Side-chain swaps in a minibinder for an HTH hxlR-type protein

The target is an HTH hxlR-type domain-containing protein from Actinomycetota: MVRRGRECSVAEALEVVGERWSLLALREIMLGERRFNQIAENTGASRDILAARLRKLVDAGVLEKVQYEAHPPRHEYYPTEAGRALQPLLLGLMAWGDKYVHQGEPPTLWRHACGEVLEPATVCAHCGEPVNAPGTHAIRLGAVR

The starting design is a 66-residue minibinder: GLVVLEEFYVPFLDPDEFTWKSKPDSDGFALAEVLVPDKNGKDELSLTRARWDEKKNAWLVKKLKQ

Backbone model:
Amino acid sequence: MVRRGRECSVAEALEVVGERWSLLALREIMLGERRFNQIAENTGASRDILAARLRKLVDAGVLEKVQYEAHPPRHEYYPTEAGRALQPLLLGLMAWGDKYVHQGEPPTLWRHACGEVLEPATVCAHCGEPVNAPGTHAIRLGAVR
Amino acid sequence: GLVVLEEFYVPFLDPDEFTWKSKPDSDGFALAEVLVPDKNGKDELSLTRARWDEKKNAWLVKKLKQ
Repeated sequence: MVRRGRECSVAEALEVVGERWSLLALREIMLGERRFNQIAENTGASRDILAARLRKLVDAGVLEKVQYEAHPPRHEYYPTEAGRALQPLLLGLMAWGDKYVHQGEPPTLWRHACGEVLEPATVCAHCGEPVNAPGTHAIRLGAVR
Repeated sequence: GLVVLEEFYVPFLDPDEFTWKSKPDSDGFALAEVLVPDKNGKDELSLTRARWDEKKNAWLVKKLKQ
């Protein structure tokens, strides 16, 4: 019998994207990379691991695989709507890593459409305050199994 | 020697997914490691000899066992 723990959408999301190489491949795709060899080079992933992670992300509807060459086929990987929705998560992870883990200047900077160097923040859509503002608390918990 | 366990066609493999270990031989097959499904449909890293077959529009893959 495999214990599942608390019913949790975070846990479900991690089943799809919770592997190191899945997130690093998604980072490269966010940066505009589309092709297997370049993603492998930029992440340092072995080809078999990267192939498995990309197949899983396609199967889960996070990426779509688009053929650009035939005989033999070659493909590019594009984010779906679900894949693009992960970009704020990855940018938040980058900001956390820049602040608490990385020493020195952030290695990657993004420019936002507002014209400024991007500073990611996660806010409540109802009031615009940070999601971790004091008083934020769970009101329903998934069952533990 | 390496023994061929099975051979099959795999359409849709990108040549970049192979880790090529040799140049093609006289029959066009090259030694490579590649992730291909096993009999249960699960992906398995396999040592293979592979060539592109233009008539089938697919890779002809011979899985090997040491």

Every structure and binding outcome here is predicted by computation, not measured.

What happens with F12M/E17Q, two swaps in a binder loop? The design ranks far worse than the start, which remains the working design. Binder F12 only grazes target K65 and H75, but E17 rests against target F36 and forms salt bridges with R55 and K65. The variant has no reliable pose. Losing the acid's charge is a plausible cause, though the swaps cannot be separated.

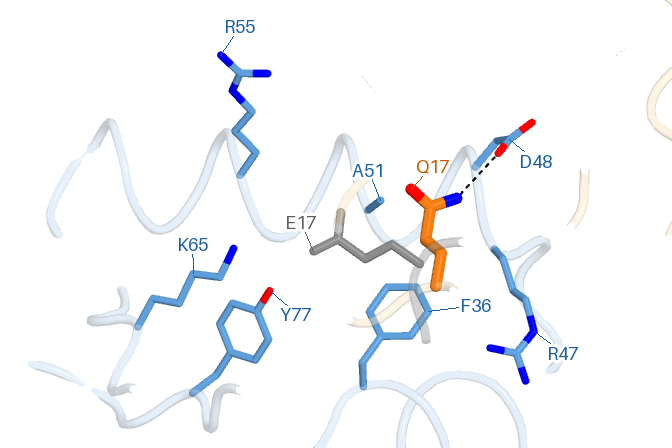
E17Q, with the old side chain gray, the new one orange, and target residues including F36, R55 and K65 blue. Throughout, dashed lines are the polar contacts of just the one model drawn; the discussion ignores those that don't recur across predictions.

How does the binder fare with D14T/L35Y? It scores far below the working design. Loop residue D14 lies against target R74 and hydrogen-bonds to the backbone of H75, while L35, on the binder's second strand, meets target helix residues A51, A52 and R55. The new placement is uncertain, but threonine gives up a charge beside an arginine, and tyrosine may fit the helix poorly.

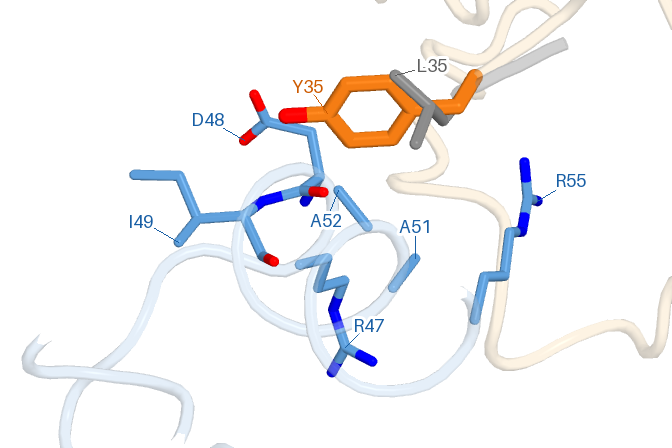
L35Y, laid onto the earlier design's pose, near target A51, A52 and R55.

What about the loop neighbours, with P15A/D16T? This pair is predicted to diminish binding greatly. Binder P15 nestles against target P72 and R74. Binder D16 touches target F36, hydrogen-bonds to N37, bonds through its backbone to R47 and pairs with the charge of R74. No dependable pose emerges, perhaps because the loop loses both proline's rigidity and a well-connected acid.

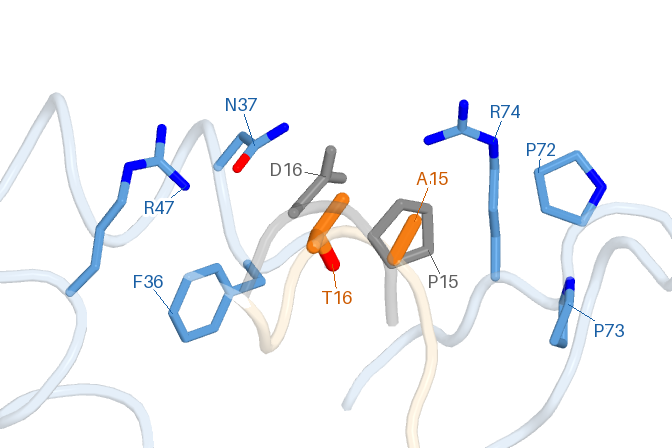
P15A/D16T with target F36, N37, R47, P72, P73 and R74.

Where does L13E/P15L leave the design? It is far inferior by the score. In the working design's loop, L13 just brushes target R55 and P73, and P15 leans on P72 and R74. The variant cannot be placed confidently; removing proline may again loosen the loop, although the added charge could also matter.

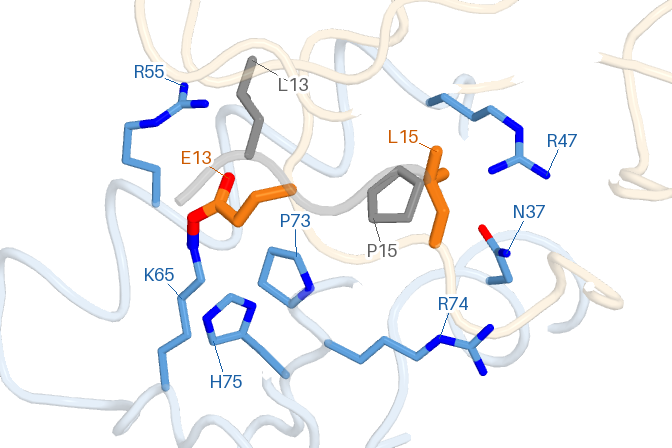
L13E/P15L among target residues including R55, P73 and R74.

Does L13I/L45M, which keeps both positions hydrophobic, make a difference? It ranks worse than the working design. Binder L13 has only glancing contacts, and L45, on the third strand, sits against target D48. With no trustworthy pose for the variant, a sensitivity to side-chain shape is only a guess.

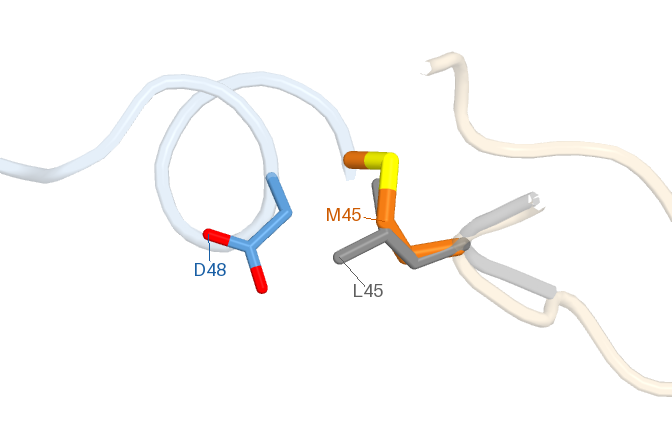
L45M beside target D48.

What follows from the smaller side chains of L35A/W52Y? The design scores far below the working design. Binder L35 covers part of the target helix, and third-strand W52 lies along the target loop of H71, P72 and P73. Shrinking both may remove too much contact surface, but the new pose is too uncertain to confirm this.

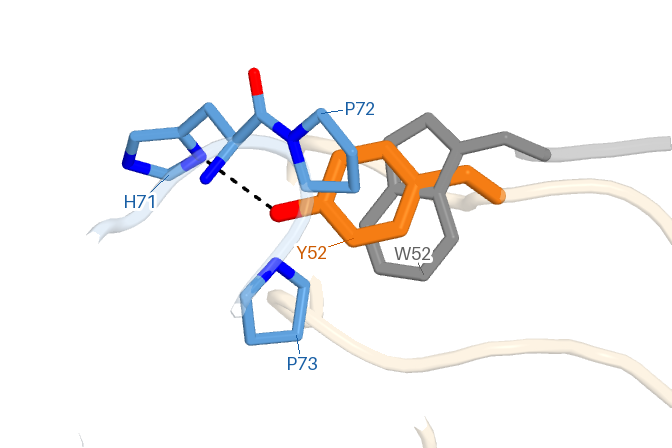
W52Y with target H71, P72 and P73.

How does L2Y/F12D compare? It is predicted to boost binding, and becomes the working design. Binder position 2 has no steady target contact before or after. At loop position 12, where phenylalanine scarcely reached target K65 and H75, aspartate forms a salt bridge with the lysine and a hydrogen bond with the histidine. An acid suits these partners and offers a likely explanation, although L2Y may contribute.

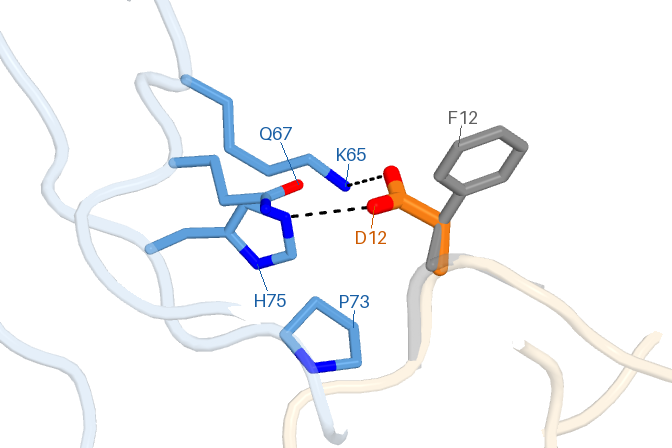
F12D with target K65, Q67, P73 and H75.

What does E17D/L35F do on this new background? The result ranks far worse. In the working design, E17 contacts target F36 and bridges to R55, which also takes a hydrogen bond from the backbone of binder L35. The variant lacks a credible pose. Aspartate keeps the charge but may be too short, and a rigid ring may not fit where leucine does.

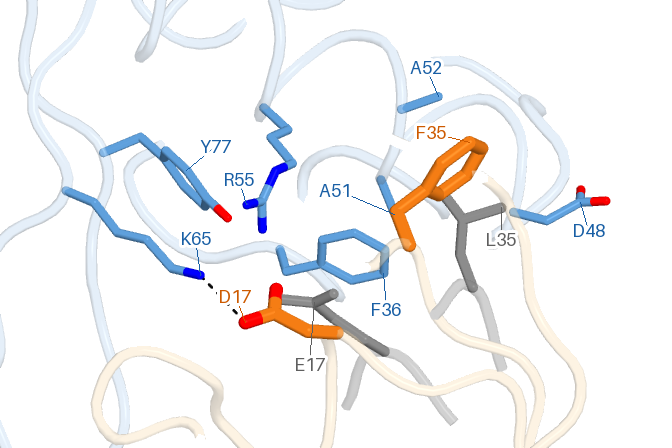
E17D/L35F near target F36, A51, A52 and R55.

What if the binder's first and third strands receive L5I/R49L? The design scores about level with the working design, and neither swap is kept. Neither position contacts the target consistently, before or after, which fits the lack of change.

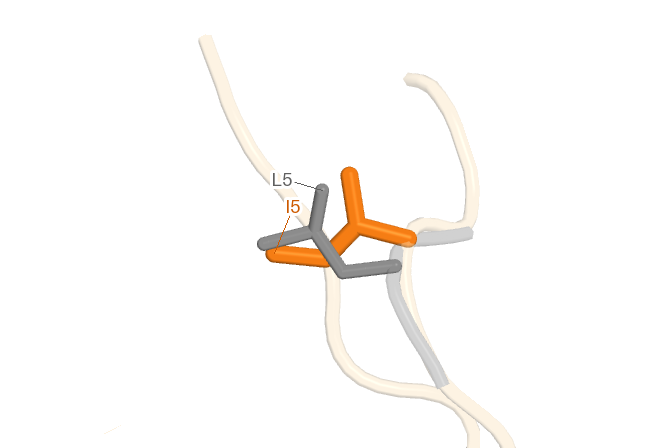
L5I, with no target residue close enough to draw.

How does L35V/E54M turn out? By the score, it is far inferior. Binder V35 touches target D48 in place of A51, A52 and R55, and its backbone hydrogen bond to R55 is gone, as is the salt bridge from binder E17 to that arginine. In a binder loop, M54 settles against target H71, which E54 only skimmed. That gain apparently cannot offset the losses around R55.

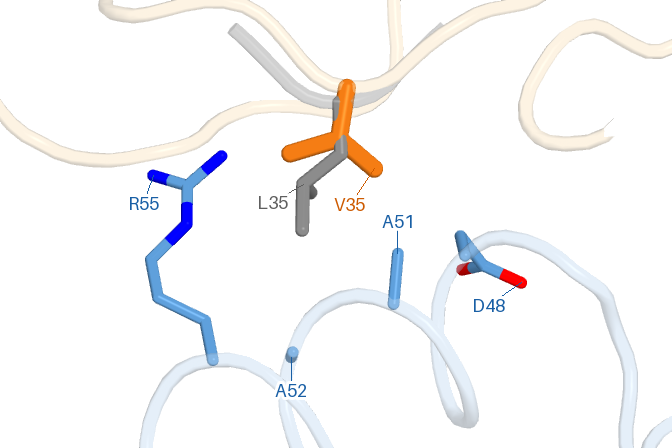
L35V with target D48, A51, A52 and R55.

What comes of the strand swaps L35F/L45K? They are predicted to diminish binding sharply. Binder F35 meets target D48 and A52 but gives up leucine's contacts with A51 and R55, including the backbone hydrogen bond. Binder K45 touches target D48 as leucine did, without forming a salt bridge. The lost hold on R55 is again a reasonable suspect.

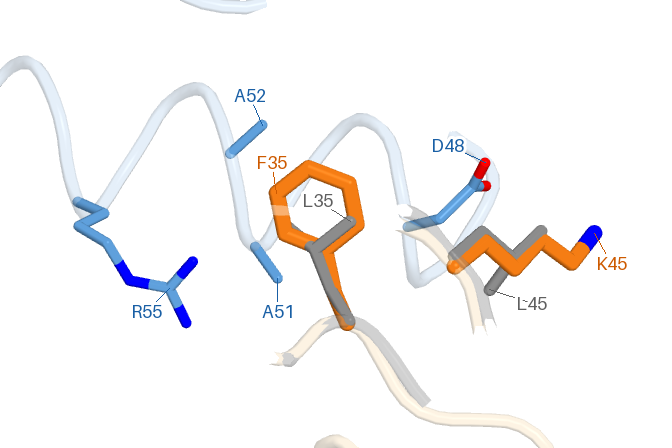
L35F/L45K beside target D48, A51, A52 and R55.

And if position 45 takes arginine, in L45R/E54M? This design ranks far worse than the working design. Binder R45 keeps the contact with target D48 and adds a salt bridge, while M54 again rests on target H71. These contacts do not explain the drop, and show that an extra charge pair need not improve a design.

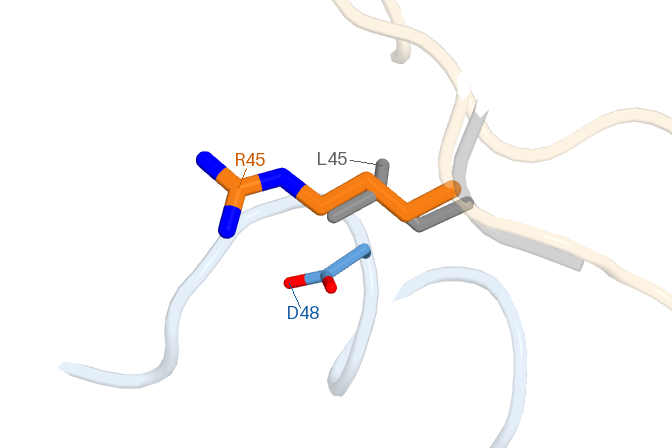
L45R next to target D48.

Where does P15T/L35F land? It scores far below the working design. The swaps replace the binder proline lying against target P72 and R74 and the leucine facing the target helix. No reliable arrangement is found, and a looser loop, an ill-fitting ring or both could be responsible.

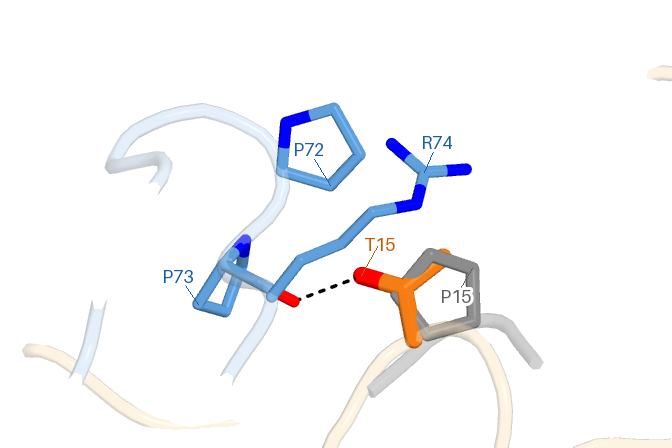
P15T with target P72, P73 and R74.

What is the effect of L13F/F18V in the binder loop? The design is far inferior by the score. Binder L13 only grazes target R55 and P73, as F18 does R47, and the variant's position is unresolved. Such light contacts explain little; these residues may instead help shape the loop.

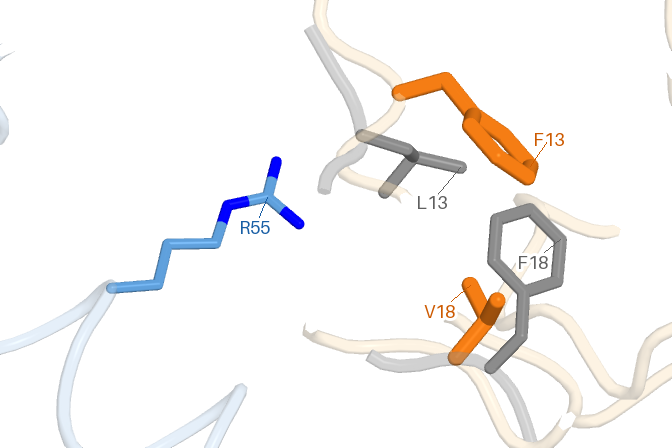
L13F/F18V with target R55.

How does the binder respond to F18H/E54P? It ranks far worse. Binder H18 brushes target R47 and D48, where phenylalanine brushed only R47, and P54 loses the faint touch on target H71. Elsewhere, binder D12 loses its bonds to target K65 and H75, and D14 its salt bridge to target R74. In exchange, D14 gains a hydrogen bond to target H75, and binder E17 gains a salt bridge to target K65 and a hydrogen bond to Y77. This rearranged network seems a poor substitute.

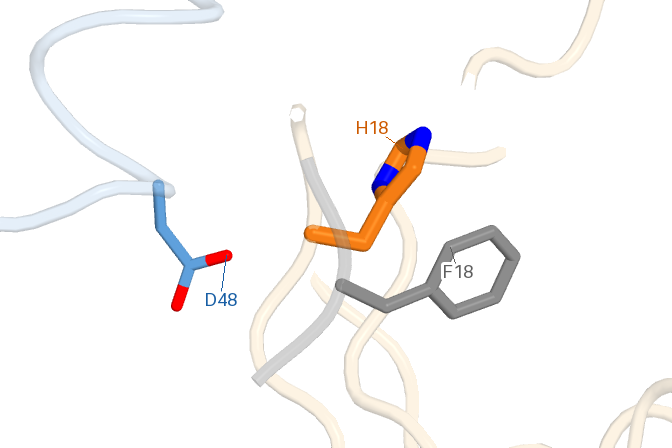
F18H near target D48.

What does D16E/L35F bring? It is predicted to diminish binding greatly. Binder D16 ties together target F36, N37, R47 and R74, and L35 engages the target helix around R55. The variant has no convincing pose. Glutamate's extra carbon may misalign the loop, but L35F has also accompanied other large drops.

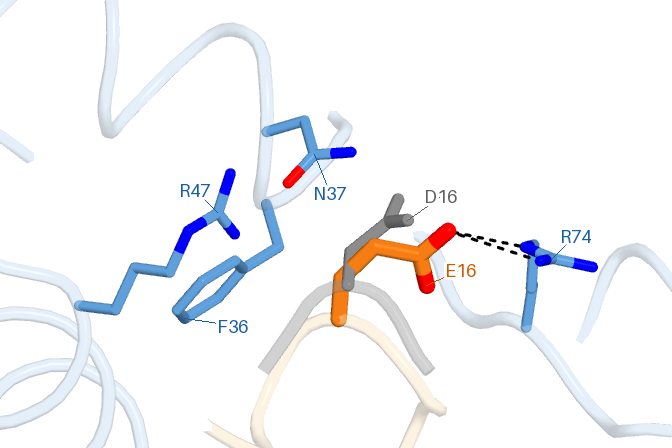
D16E with target F36, N37, R47 and R74.

What if the pairing is D12A/D16E instead? This too scores far below the working design. Binder E16 retains most of aspartate's contacts and now lies against target R74, but loses the hydrogen bond to N37. Binder A12 makes only a backbone hydrogen bond to target K65, replacing aspartate's bonds to K65 and H75. Binder D14 trades its salt bridge with target R74 for a hydrogen bond to H75, and binder E17 picks up a bridge to target K65. The resemblance to F18H/E54P suggests that it matters which acid pairs with which partner.

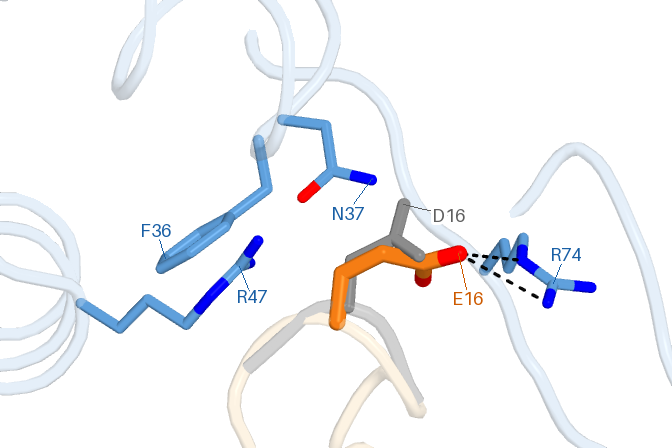
D16E among target F36, N37, R47 and R74.

How does L5I/F8I, on the binder's first strand, compare? It is superior by the score and becomes the working design. Neither position has a steady target contact in either form, so contacts do not account for the gain. L5I made little difference alongside R49L, which hints at F8I or the combination, perhaps acting through the binder's own fold.

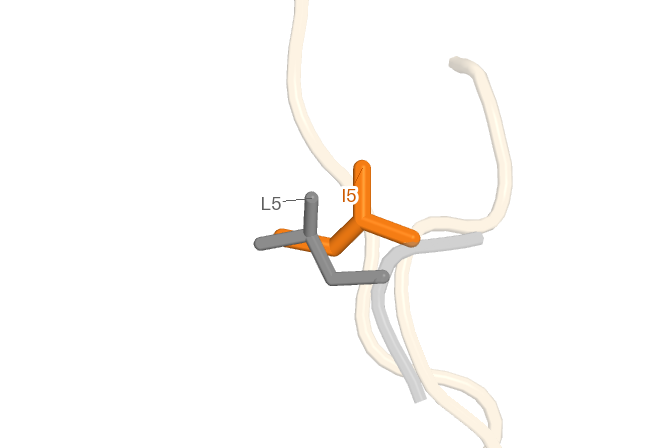
L5I, with no target residue within drawing range.

The best design overall carries L2Y/L5I/F8I/F12D, ranks far better than the start and has a confidently predicted interface: GYVVIEEIYVPDLDPDEFTWKSKPDSDGFALAEVLVPDKNGKDELSLTRARWDEKKNAWLVKKLKQ

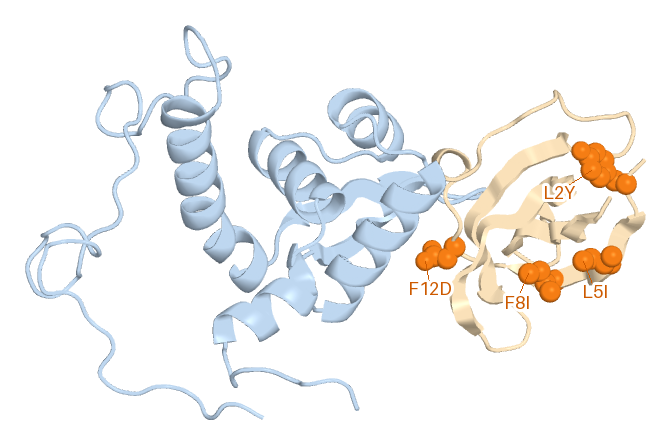
The whole final complex, with the target pale blue, the binder pale orange and side chains that differ from the start as orange spheres.

The predictions favor an acidic binder loop fitted to the target's basic residues. Binder D12 pairs with target K65 and H75, D14 with R74 and the H75 backbone, D16 with N37, R47 and R74, and E17 with R55. Length appears to count along with charge: the preferred pattern is aspartate at 12, 14 and 16 and glutamate at 17, with proline at 15 against target P72 and R74.

Around that loop, the favored binder keeps L35 against target A51, A52 and R55, L45 against target D48, and the broad ring of W52 along target H71 to P73. Binder D43, N57 and W59, never varied, add a salt bridge to target R55, a hydrogen bond to H71 and contact with P72, respectively.

Because every swap comes paired, blame on any one is tentative. Still, the predictions argue against neutralizing or resizing the loop's acids, replacing P15 or L35, shrinking W52, or putting methionine or a positive charge at binder position 45. They also favor leaving binder L13, F18 and E54 alone, however lightly these touch the target.